The starting design is a nanobody against a DUF1801 domain-containing protein from Aquibium. All structures and binding outcomes here are predictions from modeled complexes, not measurements.

Target: MAETFESVDTYLEALPELPRTIMVRIRELIASVAPGAQEAIRYGMPTALLDGASIVYYAAWKRHVGLYPVYRGSPDYEEKIAPWRDWKDTVRFPLETEVPYDVIELIVTAQVARLRQERDPA

Starting design: QVQLVESGGGSVQAGGSLRLSCAASGRTSSLKQMAWFRQAPGKERENVAVIYLEIDIAYYAESVKGRFTISRDNAKNTVYLQMNSLKPEDTAVYYCAAVRKYLTGYLTESNFAYWGQGTQVTVSS

The predicted pose of the binder on its target:
């Protein structure tokens, strides 16, 4: 079901039930961490924007959901997310496993903090 | 409007490595994604990897994760597939494909507009 979508709603509606459930949870989690963020589709993927800058892209594939990019952080942060790190700045979660939403929340929180620091580096 | 030419196929023993190349020529400026597919005898053509041409994002099928790496040469519209730890199950014709839109989800042959003619990879036990 590889199609071009105009909105996050239409992207999610086109997904099979399992990846849709996971992607909806990720969408809700991002909205919770960053209530002022605006939703968008960029590069064919759902994202949420703070002042035009993407917190993270999230997309469903055949057998996993991916987050892009997940920037490098402290050694403690990296240790916590390491089981789901893929190559480069990708994080992926297999659909057939229990998705660790606490880890996703950690990632989203770090991504928001990074954007806010970049806008106002002190 | 776009020509895709694969190279780098061949025969190798299990555990070995090969590197495939795909050169895109013609009207390439609006290409958004390039991909590798493979087709084993008697099987459907399956997506192996996808690379976005404008940003640093790639997708890999579970069967090749950790063993294959897709990459690109920004200056030359060339995409590579580095195949390590090859198994007899990787034996197939490998095809390069391209498309002018961003795709995710379950990617099939019908989603891609441009195709190369394929290069044979044979992995012996």
């Amino acid at each position: 079901m590889a199609e071009t979508f105009e909105s996050v709603d239409t992207y999610l509606e086109a997904l099979p039930e399992l990846p849709r459930t996971i992607m909806v949870r990720i969408r809700e989690l991002i909205a919770s961490v960053a209530p002022g963020a605006q939703e968008a589709i960029r590069y064919g993927m759902p994202t949420a924007l703070l002042d035009g800058a993407s917190i993270v892209y999230y997309a469903a594939w055949k057998r996993h959901v991916g987050l892009y990019p997940v920037y490098r952080g402290s050694p403690d942060y990296e240790e916590k997310i390491a089981p789901w790190r893929d190559w480069k700045d990708t994080v992926r979660f297999p659909l057939e496993t229990e998705v660790p939403y606490d880890v996703i929340e950690l990632i989203v929180t770090a991504q928001v903090a990074r954007l806010r620091q970049e806008r106002d580096p002190a | 409007q776009v020509q895709l030419v694969e190279s780098g196929g061949g025969s190798v023993q299990a555990g070995g490595s090969l590197r495939l190349s795909c050169a895109a020529s013609g009207r390439t400026s609006s290409l958004k994604q390039m991909a590798w597919f493979r087709q084993a005898p008697g099987k459907e053509r399956e997506n192996v990897a996808v690379i976005y041409l404008e940003i640093d994002i790639a997708y890999y099928a579970e069967s090749v994760k950790g063993r294959f790496t897709i990459s690109r040469d920004n200056a030359k519209n060339t995409v590579y597939l580095q195949m390590n730890s090859l198994k007899p199950e990787d034996t197939a014709v490998y095809y390069c494909a391209a498309v002018r839109k961003y795709l995710t989800g379950y990617l099939t042959e019908s989603n891609f507009a441009y195709w190369g003619q394929g290069t044979q990879v044979t992995v012996s036990s």

Numbering runs sequentially along each chain. The binder's CDR2 lies against target Tyr43, Met45, Trp61 and Tyr68, while CDR3 reaches target Tyr11, Tyr43 and the stretch from Ala59 to Lys62. The framework contributes too, meeting target Trp87 and Arg92.

## Design 1

Once D56Q/Y102I/T104D is introduced, the predicted binding becomes much weaker. In the starting design, binder Asp56 forms a salt bridge with target Lys88, Tyr102 rests on target Tyr43, and Thr104 hydrogen-bonds to target Tyr11. The edits remove a charge, remove an aromatic ring and put a carboxylate near target Trp61. Any could be costly, but no reliable pose emerges to distinguish them.

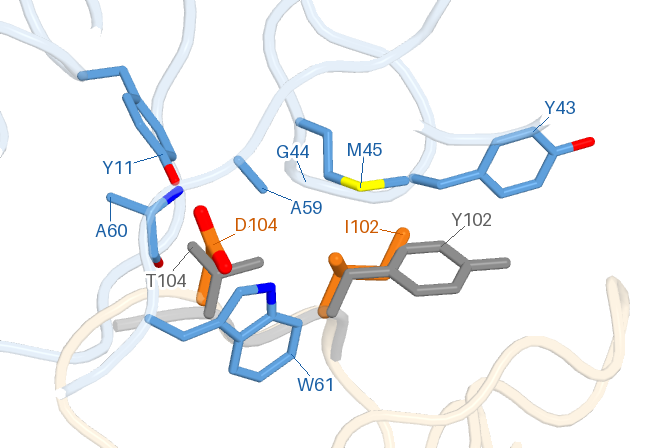
T104D and Y102I are overlaid on the earlier pose near target Tyr11, Tyr43 and Trp61, with old side chains gray, new ones orange and target residues blue. Here and below, any dashes link polar atoms that lie close in one sampled model; the text goes by what most predictions agree on, which may be fewer bonds.

## Design 2

Against the starting design, Y52W/K101R/Y106W is predicted to bind much more strongly. In CDR2, Trp52 keeps the contact with target Trp61, reaches Met45 and hydrogen-bonds to the backbone of Tyr43. In CDR3, Trp106 adds target Met1, Pro16 and Trp61 to the existing Lys62 contact, while Arg101, like the lysine before it, only grazes target Thr4. The larger rings may help, though this design cannot apportion credit. It becomes the current lead, with all three edits.

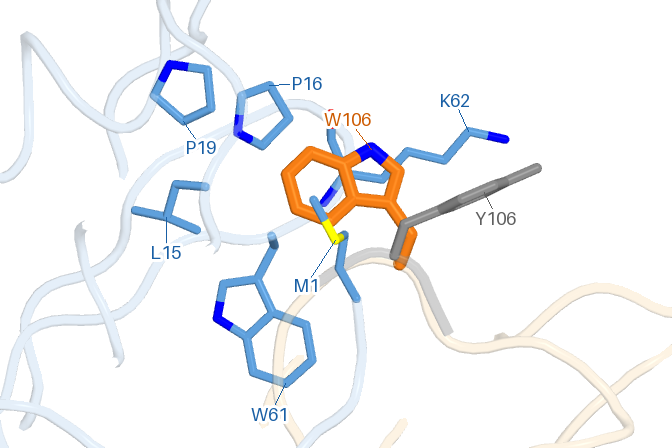
Y106W is shown with target Met1, Pro16, Trp61 and Lys62.

## Design 3

Next comes I57V, which hurts predicted binding. Valine at this CDR2 position still touches target Tyr68, but elsewhere binder Thr104 loses its hydrogen bond to target Tyr11 and its packing on Ala59. Valine is one carbon shorter than isoleucine, so a looser fit may shift the binder. The current lead keeps Ile57.

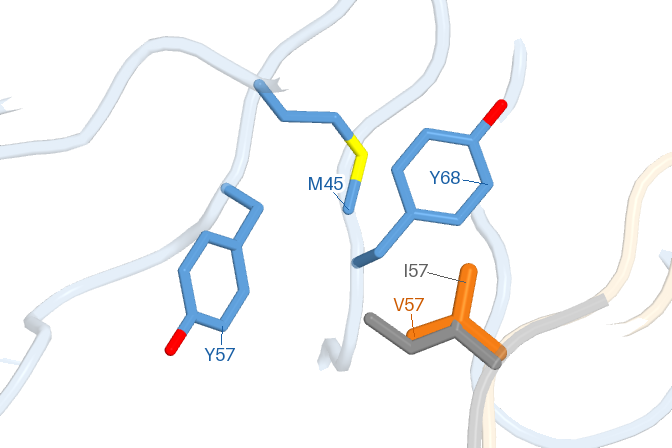
I57V is shown with target Met45, Tyr57 and Tyr68.

## Design 4

The computed effect of D56E/R101A is unfavorable. Glu56 retains the negative charge but loses the salt bridge to target Lys88, suggesting that side-chain length matters. Binder position 101 stays marginal, now brushing target Ala2, and Thr104 again loses its hydrogen bond to target Tyr11. Neither edit is tested alone, and neither is kept.

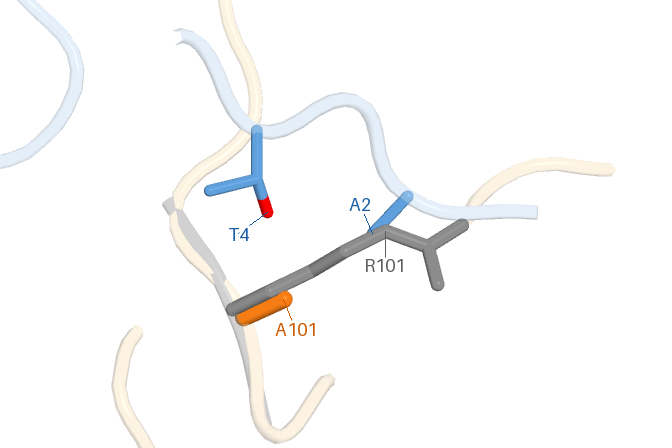
R101A is shown with target Ala2 and Thr4.

## Design 5

With W52F in place, the nanobody is expected to bind more tightly. Phe52 gives up the hydrogen bond to the backbone of target Tyr43 but still packs against Met45 and Trp61. Binder Gly105 also gains a backbone hydrogen bond with target Lys62. A compact, nonpolar ring apparently suits this greasy patch better than a bulkier one with a polar group. This is now the current lead.

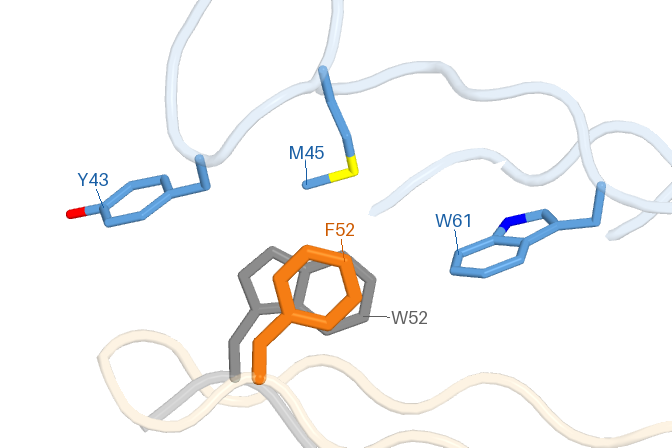
W52F is shown with target Tyr43, Met45 and Trp61.

## Design 6

Compared with the current lead, I55D is far weaker in the prediction. Binder Ile55, in CDR2, lies against target Tyr43 and Tyr57, and with aspartate the complex cannot be modeled with confidence. A small, charged group probably replaces that hydrophobic packing poorly, and it is costly to strip of water. The edit is dropped.

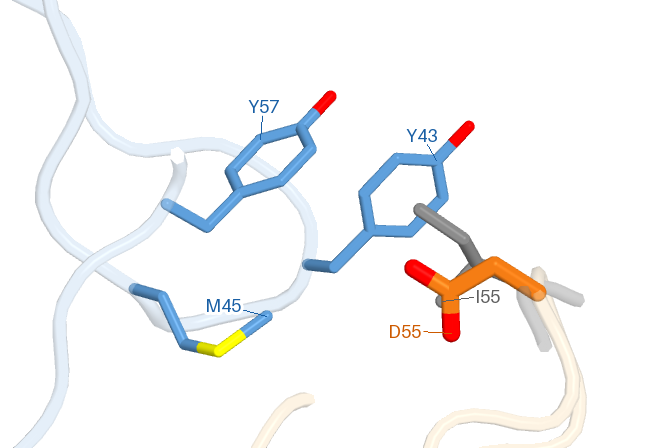
I55D is overlaid on the earlier pose beside target Tyr43, Met45 and Tyr57.

## Design 7

R101K/W106Y, which restores two starting residues, helps predicted binding. Lys101 only skims target Thr4, and Tyr106 lies on target Lys62, as Trp106 does in the design it comes from. Binder Leu103 and Asn111 regain contact with target Ala2, so CDR3 may sit better, although the contacts do not say which edit is responsible. Both carry forward into the current lead. The gain in Design 2 now seems most likely to come from position 52.

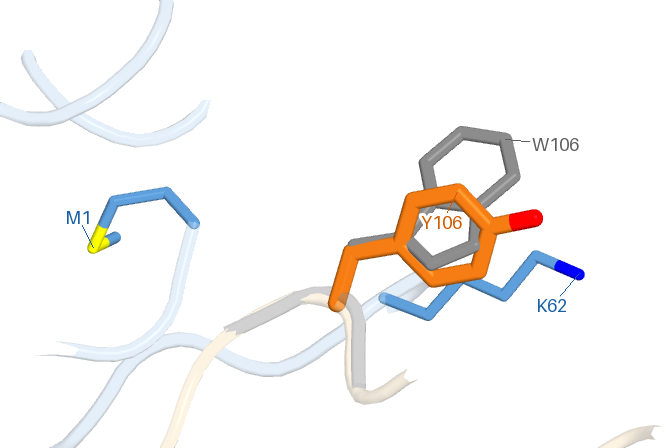
W106Y is shown with target Met1 and Lys62.

## Design 8

For Y102K, the predicted effect is strongly unfavorable. Binder Tyr102 covers target Tyr43 and Gly44, and the lysine variant has no dependable pose. Glycine leaves the backbone exposed, offering a flat surface that a ring can probably cover better than a flexible, charged chain. Tyr102 stays.

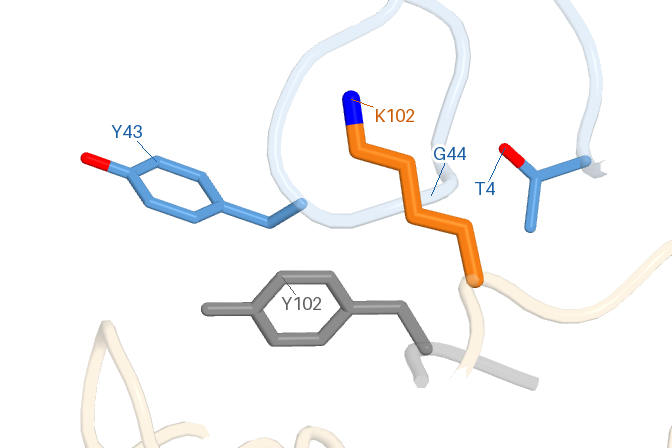
Y102K is shown with target Thr4, Tyr43 and Gly44.

## Design 9

Introducing I55H makes the binder much weaker in the model. His55 still meets target Tyr43 but no longer reaches Tyr57, and binder Ala58 loses contact with target Trp87. Taken with the aspartate result, this suggests that position 55 needs a nonpolar side chain that fits against both tyrosines. The current lead is unchanged.

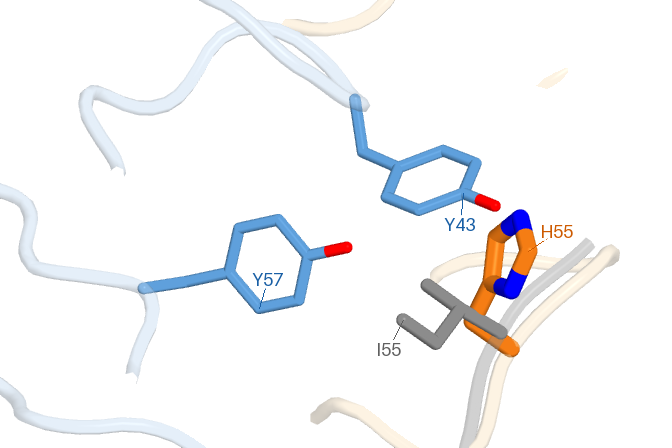
I55H is shown with target Tyr43 and Tyr57.

## Design 10

Set against the current lead, I57S/A58V/Y102V is predicted to bind far more weakly, and its placement is uncertain. Serine shortens the side chain facing target Met45 and Tyr68, Val58 adds bulk beside target Trp87, and Val102 removes the ring over target Tyr43. Earlier designs make positions 57 and 102 plausible causes, but none is isolated here. All three edits are discarded.

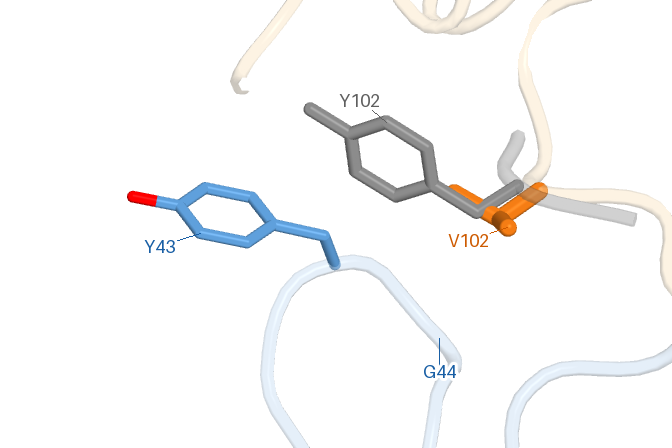
Y102V is shown with target Tyr43 and Gly44.

## Design 11

G105K greatly hurts computed binding. Binder Gly105 makes backbone hydrogen bonds with target Ala60 and Lys62, and with lysine no trustworthy pose is found. Such close approach probably depends on glycine's small size or its backbone flexibility. The current lead retains it.

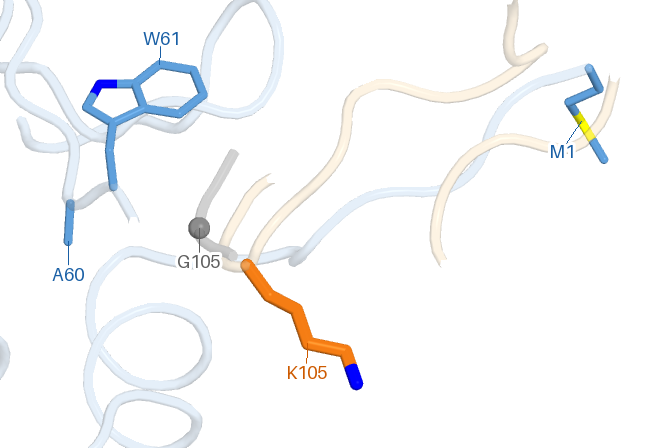
G105K is shown with target Met1, Ala60 and Trp61.

## Design 12

The expected effect of A58P/L107V/N111D is highly unfavorable. In the current lead, binder Ala58 touches target Trp87, Leu107 grazes target Ala2 and Trp61, and Asn111 rests on target Ala2. Proline restricts the backbone and aspartate adds charge, but without a settled pose the cause is unclear. The edits are not kept.

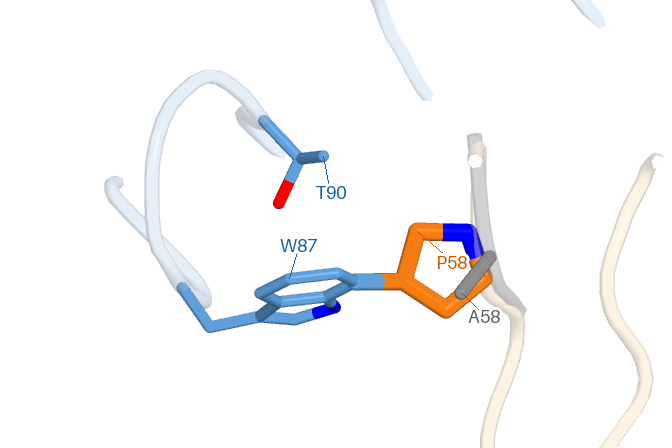
A58P is shown with target Trp87 and Thr90.

## Design 13

Once A58P/R100T/N111D is introduced, predicted binding falls sharply. Pro58 leaves target Trp87 and only brushes Tyr68, Asp111 leaves target Ala2, and binder position 100 has no consistent target contact either way. Binder Ile55 loses target Tyr57 and Ile57 loses target Met45, suggesting that CDR2 has shifted. The current lead stands.

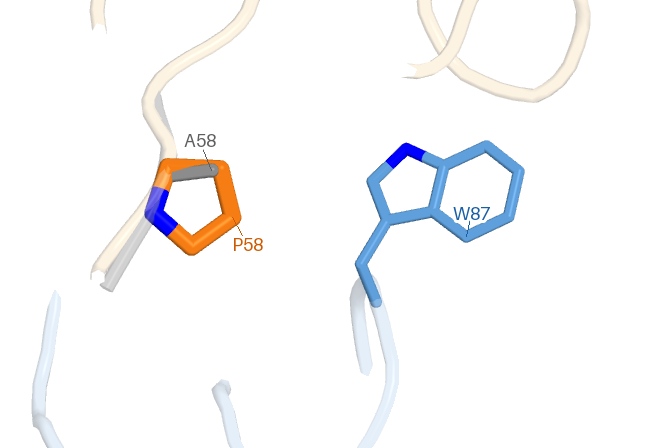
A58P is shown with target Trp87.

## Design 14

Relative to the current lead, Y59F is predicted to be much weaker. This CDR2 edit removes only a hydroxyl. Phe59 stays on target Trp61 but loses His64, and binder Ile55 loses target Tyr57, while new packing elsewhere on target Trp61 and Tyr43 does not compensate. The hydroxyl may help position the ring, though the contacts do not fully explain so large an effect. Tyr59 remains.

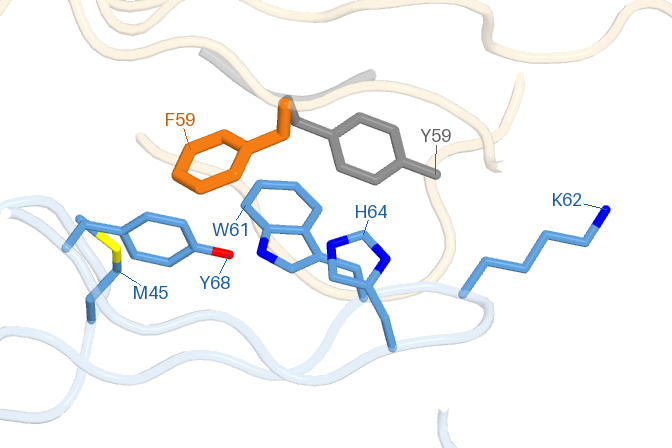
Y59F is shown with target Trp61, His64 and Tyr68.

## Design 15

A58P/N111D badly hurts predicted binding. Pro58 makes only glancing contact with target Tyr68, Trp87 and Thr90, and Asp111 with target Ala2. Binder Ile55 and Ile57 lose the same partners as in Design 13. This pair is therefore enough for a large loss without L107V or R100T. Proline may distort CDR2, but its effect is not separated from that of N111D, and neither is kept.

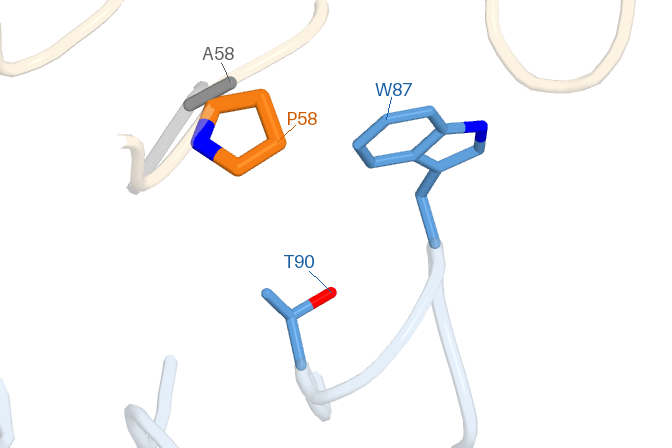
A58P is shown with target Trp87 and Thr90.

## What the target wants

The best design overall is Design 7: QVQLVESGGGSVQAGGSLRLSCAASGRTSSLKQMAWFRQAPGKERENVAVIFLEIDIAYYAESVKGRFTISRDNAKNTVYLQMNSLKPEDTAVYYCAAVRKYLTGYLTESNFAYWGQGTQVTVSS

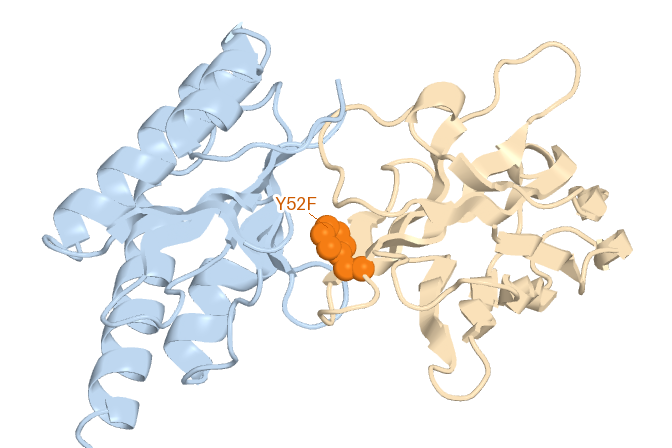
The whole final complex is shown with the target pale blue, the binder pale orange and the side chain that differs from the start as orange spheres.

Its modeled interface is confident, and its predicted binding is far stronger than that of the starting design. The only net edit is Y52F.

In CDR2, the predictions favor phenylalanine at 52 against target Met45 and Trp61, isoleucine at 55 against target Tyr43 and Tyr57, and isoleucine at 57 against target Met45 and Tyr68. They also favor Tyr59, with its hydroxyl, beside target Trp61 and His64. In CDR3, they favor Tyr102 over target Tyr43 and Gly44, and Gly105 for backbone pairing with target Ala60 and Lys62.

The evidence is less direct for binder Asp56 at target Lys88, Ala58 at target Trp87, Thr104 at target Tyr11, Tyr106 at target Lys62 and Asn111 at target Ala2, since each changes only alongside other residues. The framework contacts with target Trp87 and Arg92, including the salt bridge from binder Glu62, are untested.

The predictions argue against polar or charged residues at binder position 55, a shorter side chain at 57, lysine at 102 or 105, and the A58P/N111D pair. Overall, they favor closely fitted hydrophobic side chains on the target's aromatic surface, with CDR3 free to approach its backbone.